# Designing a minibinder for an RNA 2',3'-cyclic phosphodiesterase

The target is an RNA 2',3'-cyclic phosphodiesterase from Rhodospirillales.

Target sequence: MRLFVAIDLPRSLRETLAGLYGSLPGARWVAPDDIHLTLRFIGETRPDVADEVDYALRSLRGRRFDLALQQTGVFMSAGSRGASTLWAGVARSEPLDHLRCKIETALQRVGIAPERRRFQPHVSLARVDRVPDPVLAGWMQAHNLLRTDSVTIDNFTLFSSQPGPDRPVYTAEVDYELV

Starting binder: MEIYETEEGVNFVLDDEPPGINASVLLTFEEFDRITARDPRERRSPERRRLLRRLRRAIRRLRRILRLAR

In silico complex, binder last:
Amino acid sequence: MRLFVAIDLPRSLRETLAGLYGSLPGARWVAPDDIHLTLRFIGETRPDVADEVDYALRSLRGRRFDLALQQTGVFMSAGSRGASTLWAGVARSEPLDHLRCKIETALQRVGIAPERRRFQPHVSLARVDRVPDPVLAGWMQAHNLLRTDSVTIDNFTLFSSQPGPDRPVYTAEVDYELV
Amino acid sequence: MEIYETEEGVNFVLDDEPPGINASVLLTFEEFDRITARDPRERRSPERRRLLRRLRRAIRRLRRILRLAR
């Protein structure tokens, strides 16, 4: 079972991001129901360990906080077969960083290997295979001033991921309330 | 050149990236491990050499895109 912890974005943010859909011809846009902000990728996990992960996350105490999306970006794949990723950025948020740190601590307590990577919050919007450089540059210029209103985040979610025919299939396994 | 890791892999960002432009070259973790391998046999592999050429090409493409996006 492949697991990750994420924020399932509120509808108002998804609706704002919908204004970007179709803005780059030929891109494969993430379905609105699949839009999320990953907090921690866990990976392949045995069922008994997954139960311990759930228990640790249920015990986590976190507060509600405000979140806004800001700017856009691109991950350009260097590999021979990789697609580039268009993404929305996240406005700097100390409460988000604190929640991420609490999640990391909870996962380490149940034996998940420490995450050493810098947290770079982003929301994946689309994949694109081949696009001329001027078109990609134009997209970046057109959307780099994205800025949403703040919304309150009142939960986070443990997701599982399975391969699908066209894209990964995500299942919300457990939601955890923030107070 | 700065390096960031995300769930997608390892991202390379140019030091002269313009303000407000967010673009990087991405390698998967497997690809990054191949580039940074310490084993002499892996370091000599044709696969690693081809990947290094692709990475250099992608970085040149990134520089072009940053100039166009200014």

All structures and binding outcomes here are computed predictions, and none is a measurement.

## The third strand and its surroundings

The first mutant is Asn22Glu/Phe29Pro. Asn22, in the binder's third strand, hydrogen-bonds to target Gln71, Thr72 and Val74 and rests on Trp87; Phe29, in its first helix, touches target Arg117. Computed binding falls sharply. Glu22 retains strand pairing and trades target Gln71 for Gln120, while Pro29 loses the arginine. Proline may strain the helix, but either substitution could be responsible.

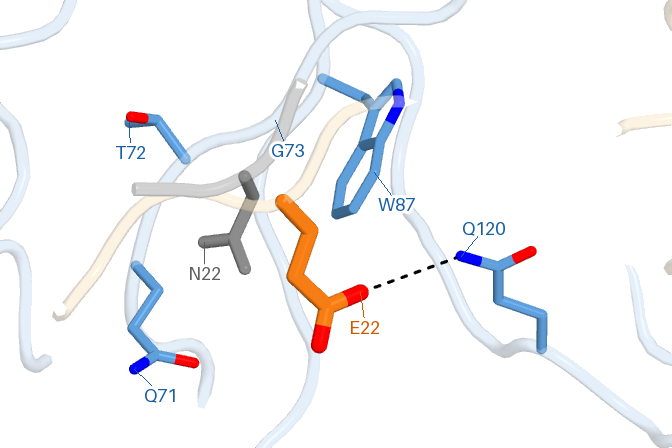
Asn22Glu near target Gln71, Trp87 and Gln120, with the old side chain gray, the new one orange and target residues blue. These views use one predicted model apiece and draw its polar contacts as dashes; the text follows the consensus of the predictions, so the two can differ.

In Glu7Lys/Glu31Thr/Arg64Asn, the original residues hydrogen-bond to target Thr38, graze Gly79 and form a salt bridge with Asp133, respectively. The mutant is predicted to be severely damaging. Lys7 touches target Thr38 and Phe41 without the hydrogen bond, and the other two positions lose contact. A positive charge near target Arg117 is one possible cause.

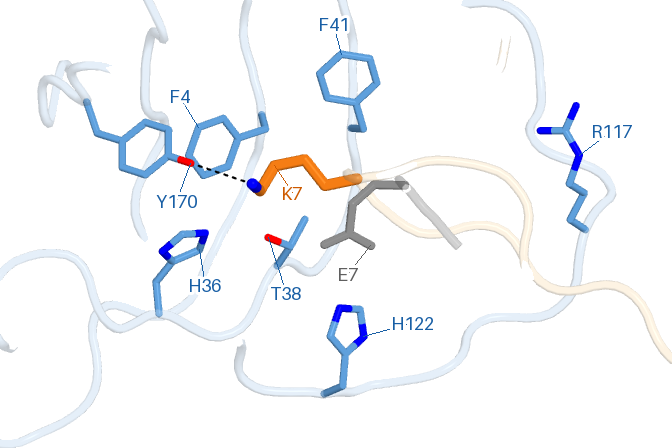
Glu7Lys among target Thr38, Phe41, Arg117 and His122.

Leu26Ile alters a residue that lies against target Phe75 and pairs through its backbone with Met76 and Ala78. Computed binding goes up, and this becomes the parent sequence. Ile26 keeps those contacts and adds target Ser77. Its β-branched side chain favors strand geometry, which may steady the pairing.

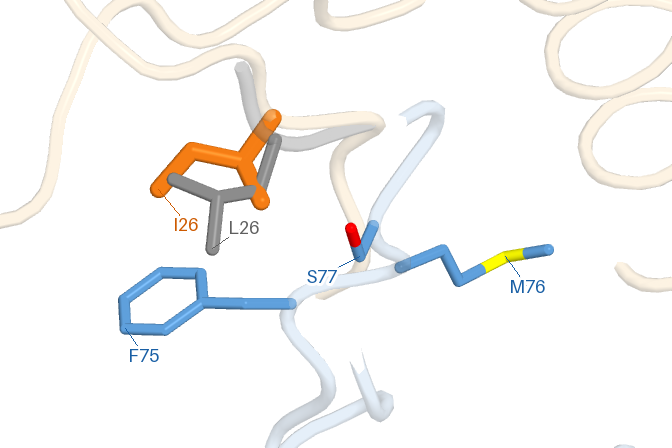
Leu26Ile beside target Phe75, Met76 and Ser77.

Asn22Thr/Ala23Pro replaces the asparagine bonded to target Gln71 and an alanine that brushes Val74 and Met140. The predicted damage is large. Thr22 pairs with target Thr72 and Val74 but gives up Gln71, and binder Ile65 loses Met76 and Met140. Proline, lacking an amide hydrogen, plausibly disturbs the binder's sheet.

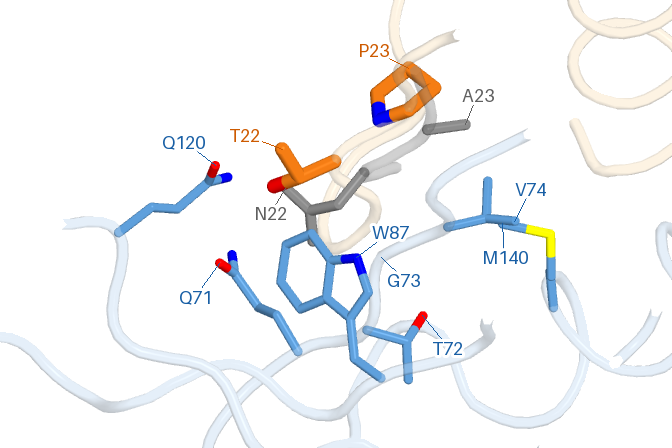
Asn22Thr/Ala23Pro near target Thr72, Val74, Trp87 and Met140.

## The helices and the face of the sheet

Phe29Met/Ala58Ser/Arg64Ala changes residues that contact target Arg117, Ala78 and Asp133, respectively. It is predicted to be tolerated, with no clear gain, and the parent sequence stays. Ser58 still meets target Ala78, but Met29 leaves Arg117 and Ala64 cannot form the salt bridge. Both lost interactions therefore appear dispensable.

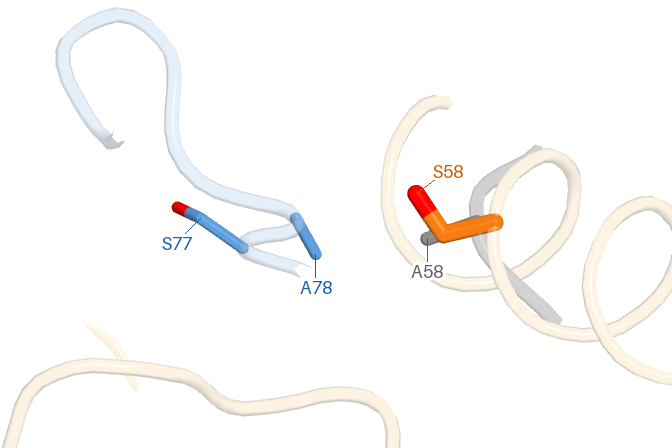
Ala58Ser beside target Ser77 and Ala78.

In Ile21Met/Leu27Gly/Leu62Met, the original side chains touch target Asn144, Ala78 (lightly) and Met76. Computed binding drops steeply. Met62 keeps its partner, Met21 and Gly27 make no lasting contact, and the binder shifts on the target. Glycine may loosen the strand, although its effect is not isolated.

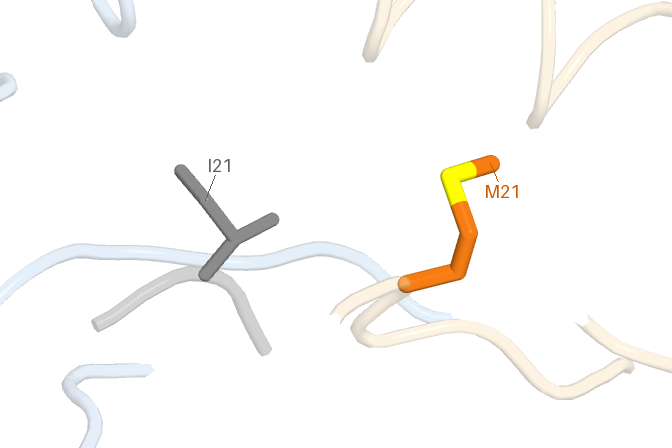
Ile21Met, with the old binder overlaid on the new pose and no target residue close enough to draw.

Next comes Asn11Tyr/Ser24Asn/Phe29Pro. Asn11 skims target Phe75 and Gln120, Ser24 pairs with the Val74 and Met76 backbone, and Phe29 meets Arg117. The combination is predicted to be strongly damaging. Tyr11 and Asn24 both settle against target Phe75, so added contact does not ensure improvement. Pro29, common to two poor mutants, is a suspect.

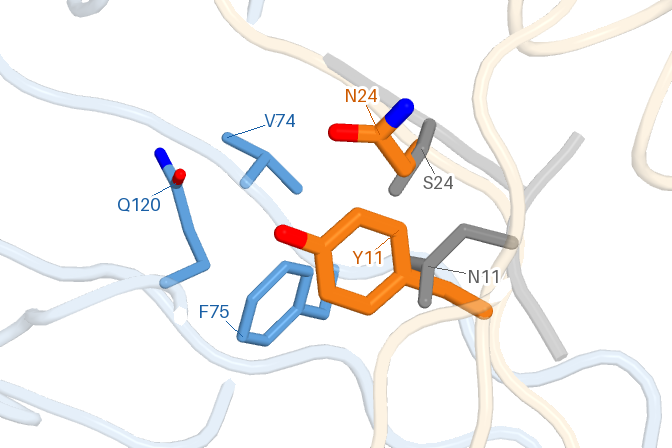
Ser24Asn and Asn11Tyr near target Val74, Phe75 and Gln120.

Glu17Val/Ser24Asn combines a loop position that has no stable target contact with the serine paired to target Val74 and Met76. It is predicted to be advantageous, and both substitutions enter the parent sequence. Val17 remains out of contact, while Asn24 preserves the pairing and reaches target Phe75. That extra surface may help, though an indirect effect of Val17 is possible.

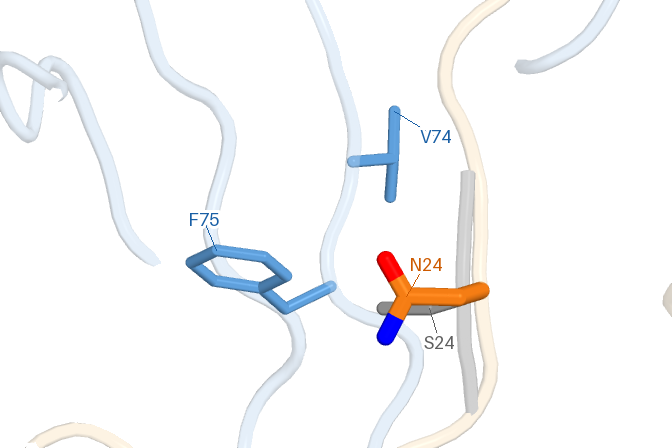
Ser24Asn beside target Val74 and Phe75.

## The entrance to the third strand

Ile21Val shortens a side chain resting on target Asn144. Computed binding is essentially unchanged, and the parent sequence is kept. Val21 only brushes target Met140 and Asn144, while binder Ala23 gains contact with Met140, perhaps compensating.

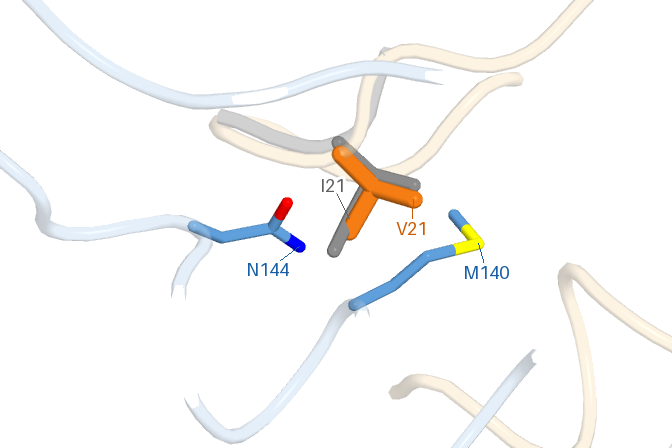
Ile21Val near target Met140 and Asn144.

In Glu7Asp/Asn22Thr/Phe29Leu, the outgoing residues contact target Phe41, the Gln71–Val74 stretch with Trp87, and Arg117, respectively. Computed binding rises, and all three substitutions are carried forward. Asp7 makes only light contacts and Leu29 no persistent ones. Thr22 pairs with target Thr72 and Val74, and the binder's Gly20 and Pro19 gain backbone hydrogen bonds to target Thr72 and Asn144. The same bonds appeared with Asn22Thr/Ala23Pro, suggesting that threonine extends the pairing and that proline caused the earlier loss.

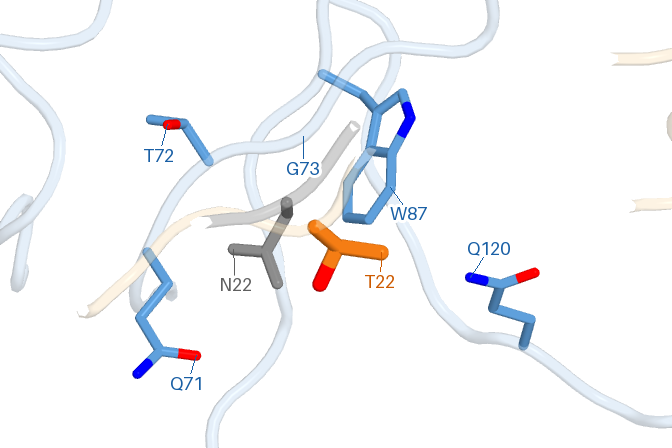
Asn22Thr among target Gln71, Thr72 and Trp87.

Gly20Ala adds a methyl group to the loop residue now bonded to the backbone of target Thr72. This single substitution is predicted to be highly damaging. Ala20 presses against target Gln71 and Asn144, and the hydrogen bonds from binder positions 19 and 20 both disappear. The loop probably needs glycine's small size or conformational freedom to approach so closely.

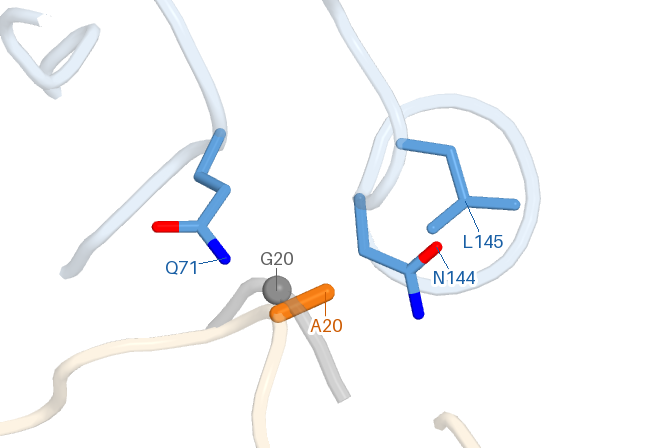
Gly20Ala beside target Gln71, Asn144 and Leu145.

## Around target Arg118, Phe75 and Asp133

Tyr4Glu/Asn11Leu/Ile26Tyr replaces a tyrosine lying against target Arg118, an asparagine grazing Phe75 and Gln120, and the isoleucine on Phe75. Computed binding goes down markedly. Glu4 forms a salt bridge with target Arg118, Leu11 meets Phe75, and Tyr26 extends to the Ala83 backbone. However, binder Glu2 loses its bridge to Arg118 and Glu8 its hydrogen bond to target His122. The new contacts may come at the expense of better ones.

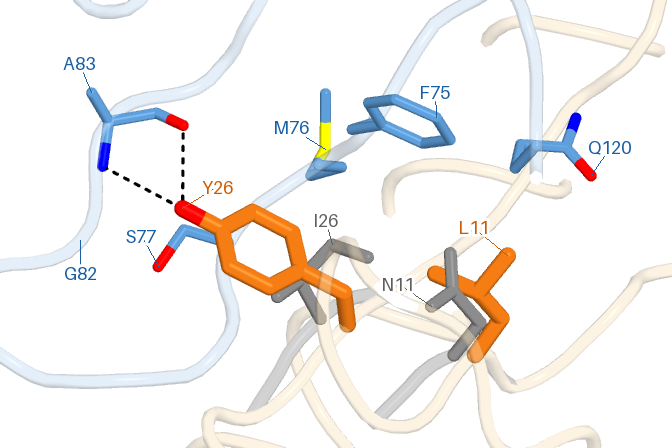
Ile26Tyr and Asn11Leu near target Phe75, Ser77, Ala83 and Gln120.

Glu2Tyr/Ile26Val alters the glutamate bridged to target Arg118 and the isoleucine against Phe75. It is predicted to be damaging. Val26 preserves the isoleucine's contacts, whereas Tyr2 finds no regular partner. The missing salt bridge is the more visible explanation, though the smaller valine could contribute.

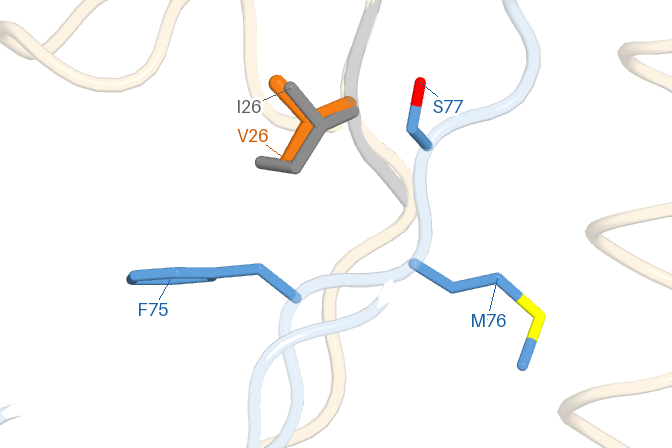
Ile26Val beside target Phe75, Met76 and Ser77.

Arg61Met/Ala69Leu lies in the binder's third helix, where Arg61 touches target Met76 and forms a salt bridge with Asp133, and Ala69 sits on Ala137. A large fall in computed binding follows. Met61 loses the bridge and scarcely reaches either partner. Leu69 spreads onto target Met140 and Gln141, while binder Arg70 loses its backbone hydrogen bond to Gln141. Lost charge pairing and crowding are both plausible causes.

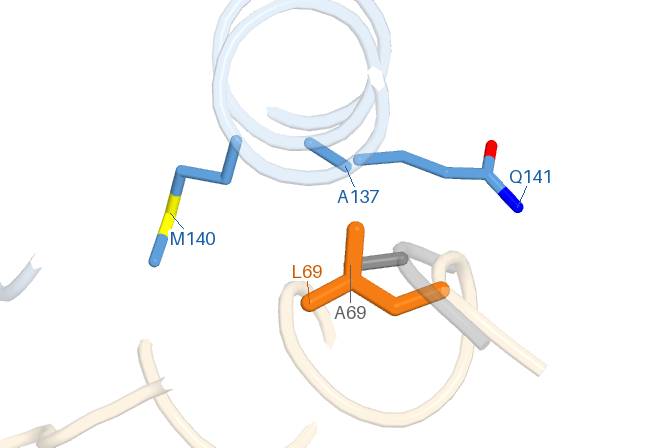
Ala69Leu against target Ala137, Met140 and Gln141.

Tyr4Phe/Leu55Met changes residues in contact with target Arg118 and Ala78. The pair is predicted to be tolerated, leaving the parent sequence in place. Phe4 still lies against the arginine, so the tyrosine hydroxyl seems unnecessary. Met55 and binder Leu27 have less contact with target Ala78, at no evident cost.

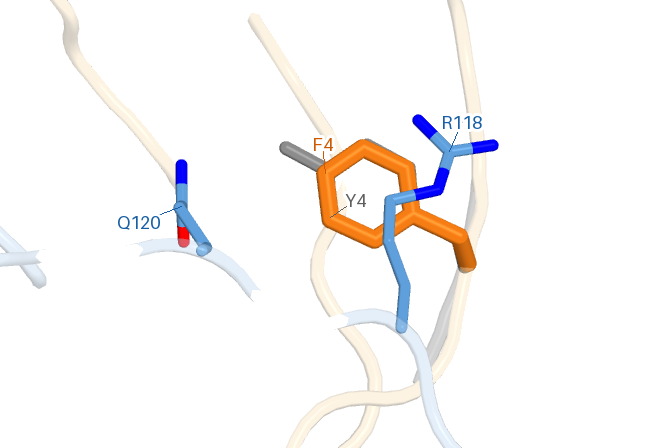
Tyr4Phe near target Arg118 and Gln120.

Tyr4Leu/Asn24Tyr replaces the ring on target Arg118 and the asparagine against Phe75. Computed binding goes down. Tyr24 keeps the strand pairing and adds target Trp87, but Leu4 leaves Arg118, as do binder Glu2, Glu5 and Thr6. An aromatic ring may organize this patch by stacking with the arginine, although the bulk of Tyr24 could also displace it.

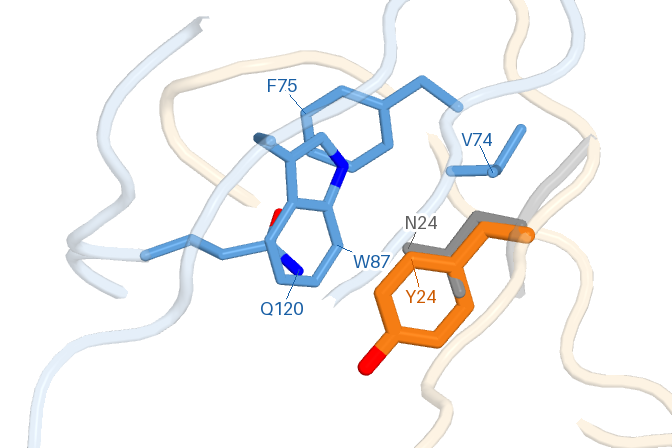
Asn24Tyr among target Val74, Phe75, Trp87 and Gln120.

## What the target asks of a binder

The best design carries Glu7Asp/Glu17Val/Asn22Thr/Ser24Asn/Leu26Ile/Phe29Leu. Its interface is modelled with confidence, and its predicted binding is far better than that of the starting binder.

Final binder: MEIYETDEGVNFVLDDVPPGITANVILTLEEFDRITARDPRERRSPERRRLLRRLRRAIRRLRRILRLAR

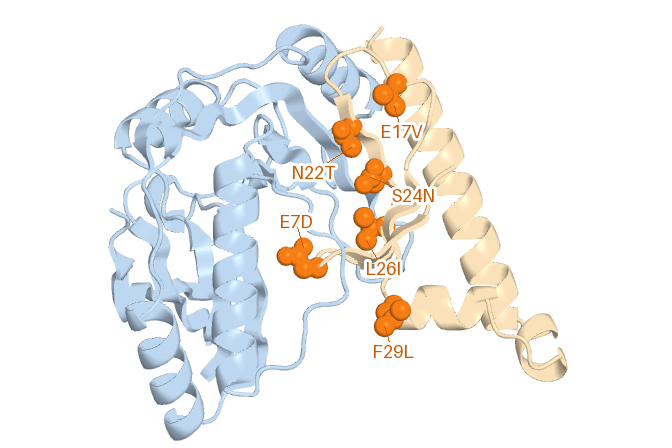
The final complex, with the target pale blue, the binder pale orange and side chains that differ from the start as orange spheres.

The predictions favor a binder strand that pairs with the target backbone from Thr72 to Ala78. In the binder, the clearest preferences are glycine at 20 and isoleucine over leucine at 26, both shown by single substitutions. Threonine at 22, against target Trp87, and asparagine at 24, against Phe75, have support from combined mutants. Binder position 21 accepts isoleucine or valine.

On one flank, the predictions favor an acidic residue at binder position 2 and an aromatic ring at 4 for target Arg118, with Glu8 bonded to target His122. On the other, they favor binder Arg61 opposite target Asp133, with nonpolar Leu62, Ile65, Leu68 and a small Ala69 covering target Met76 and the helix around Ala137. The side-chain contacts of binder positions 29 and 64 appear optional.

Alanine at binder position 20 is the best-established thing to avoid. On the less certain evidence of combined mutants, the predictions also disfavor proline at 23 or 29, glycine at 27, lysine at 7 and tyrosine at 11, 24 or 26. Added bulk repeatedly makes new contacts without improving computed binding, so preserving the backbone pairing and the flanking salt bridges takes priority.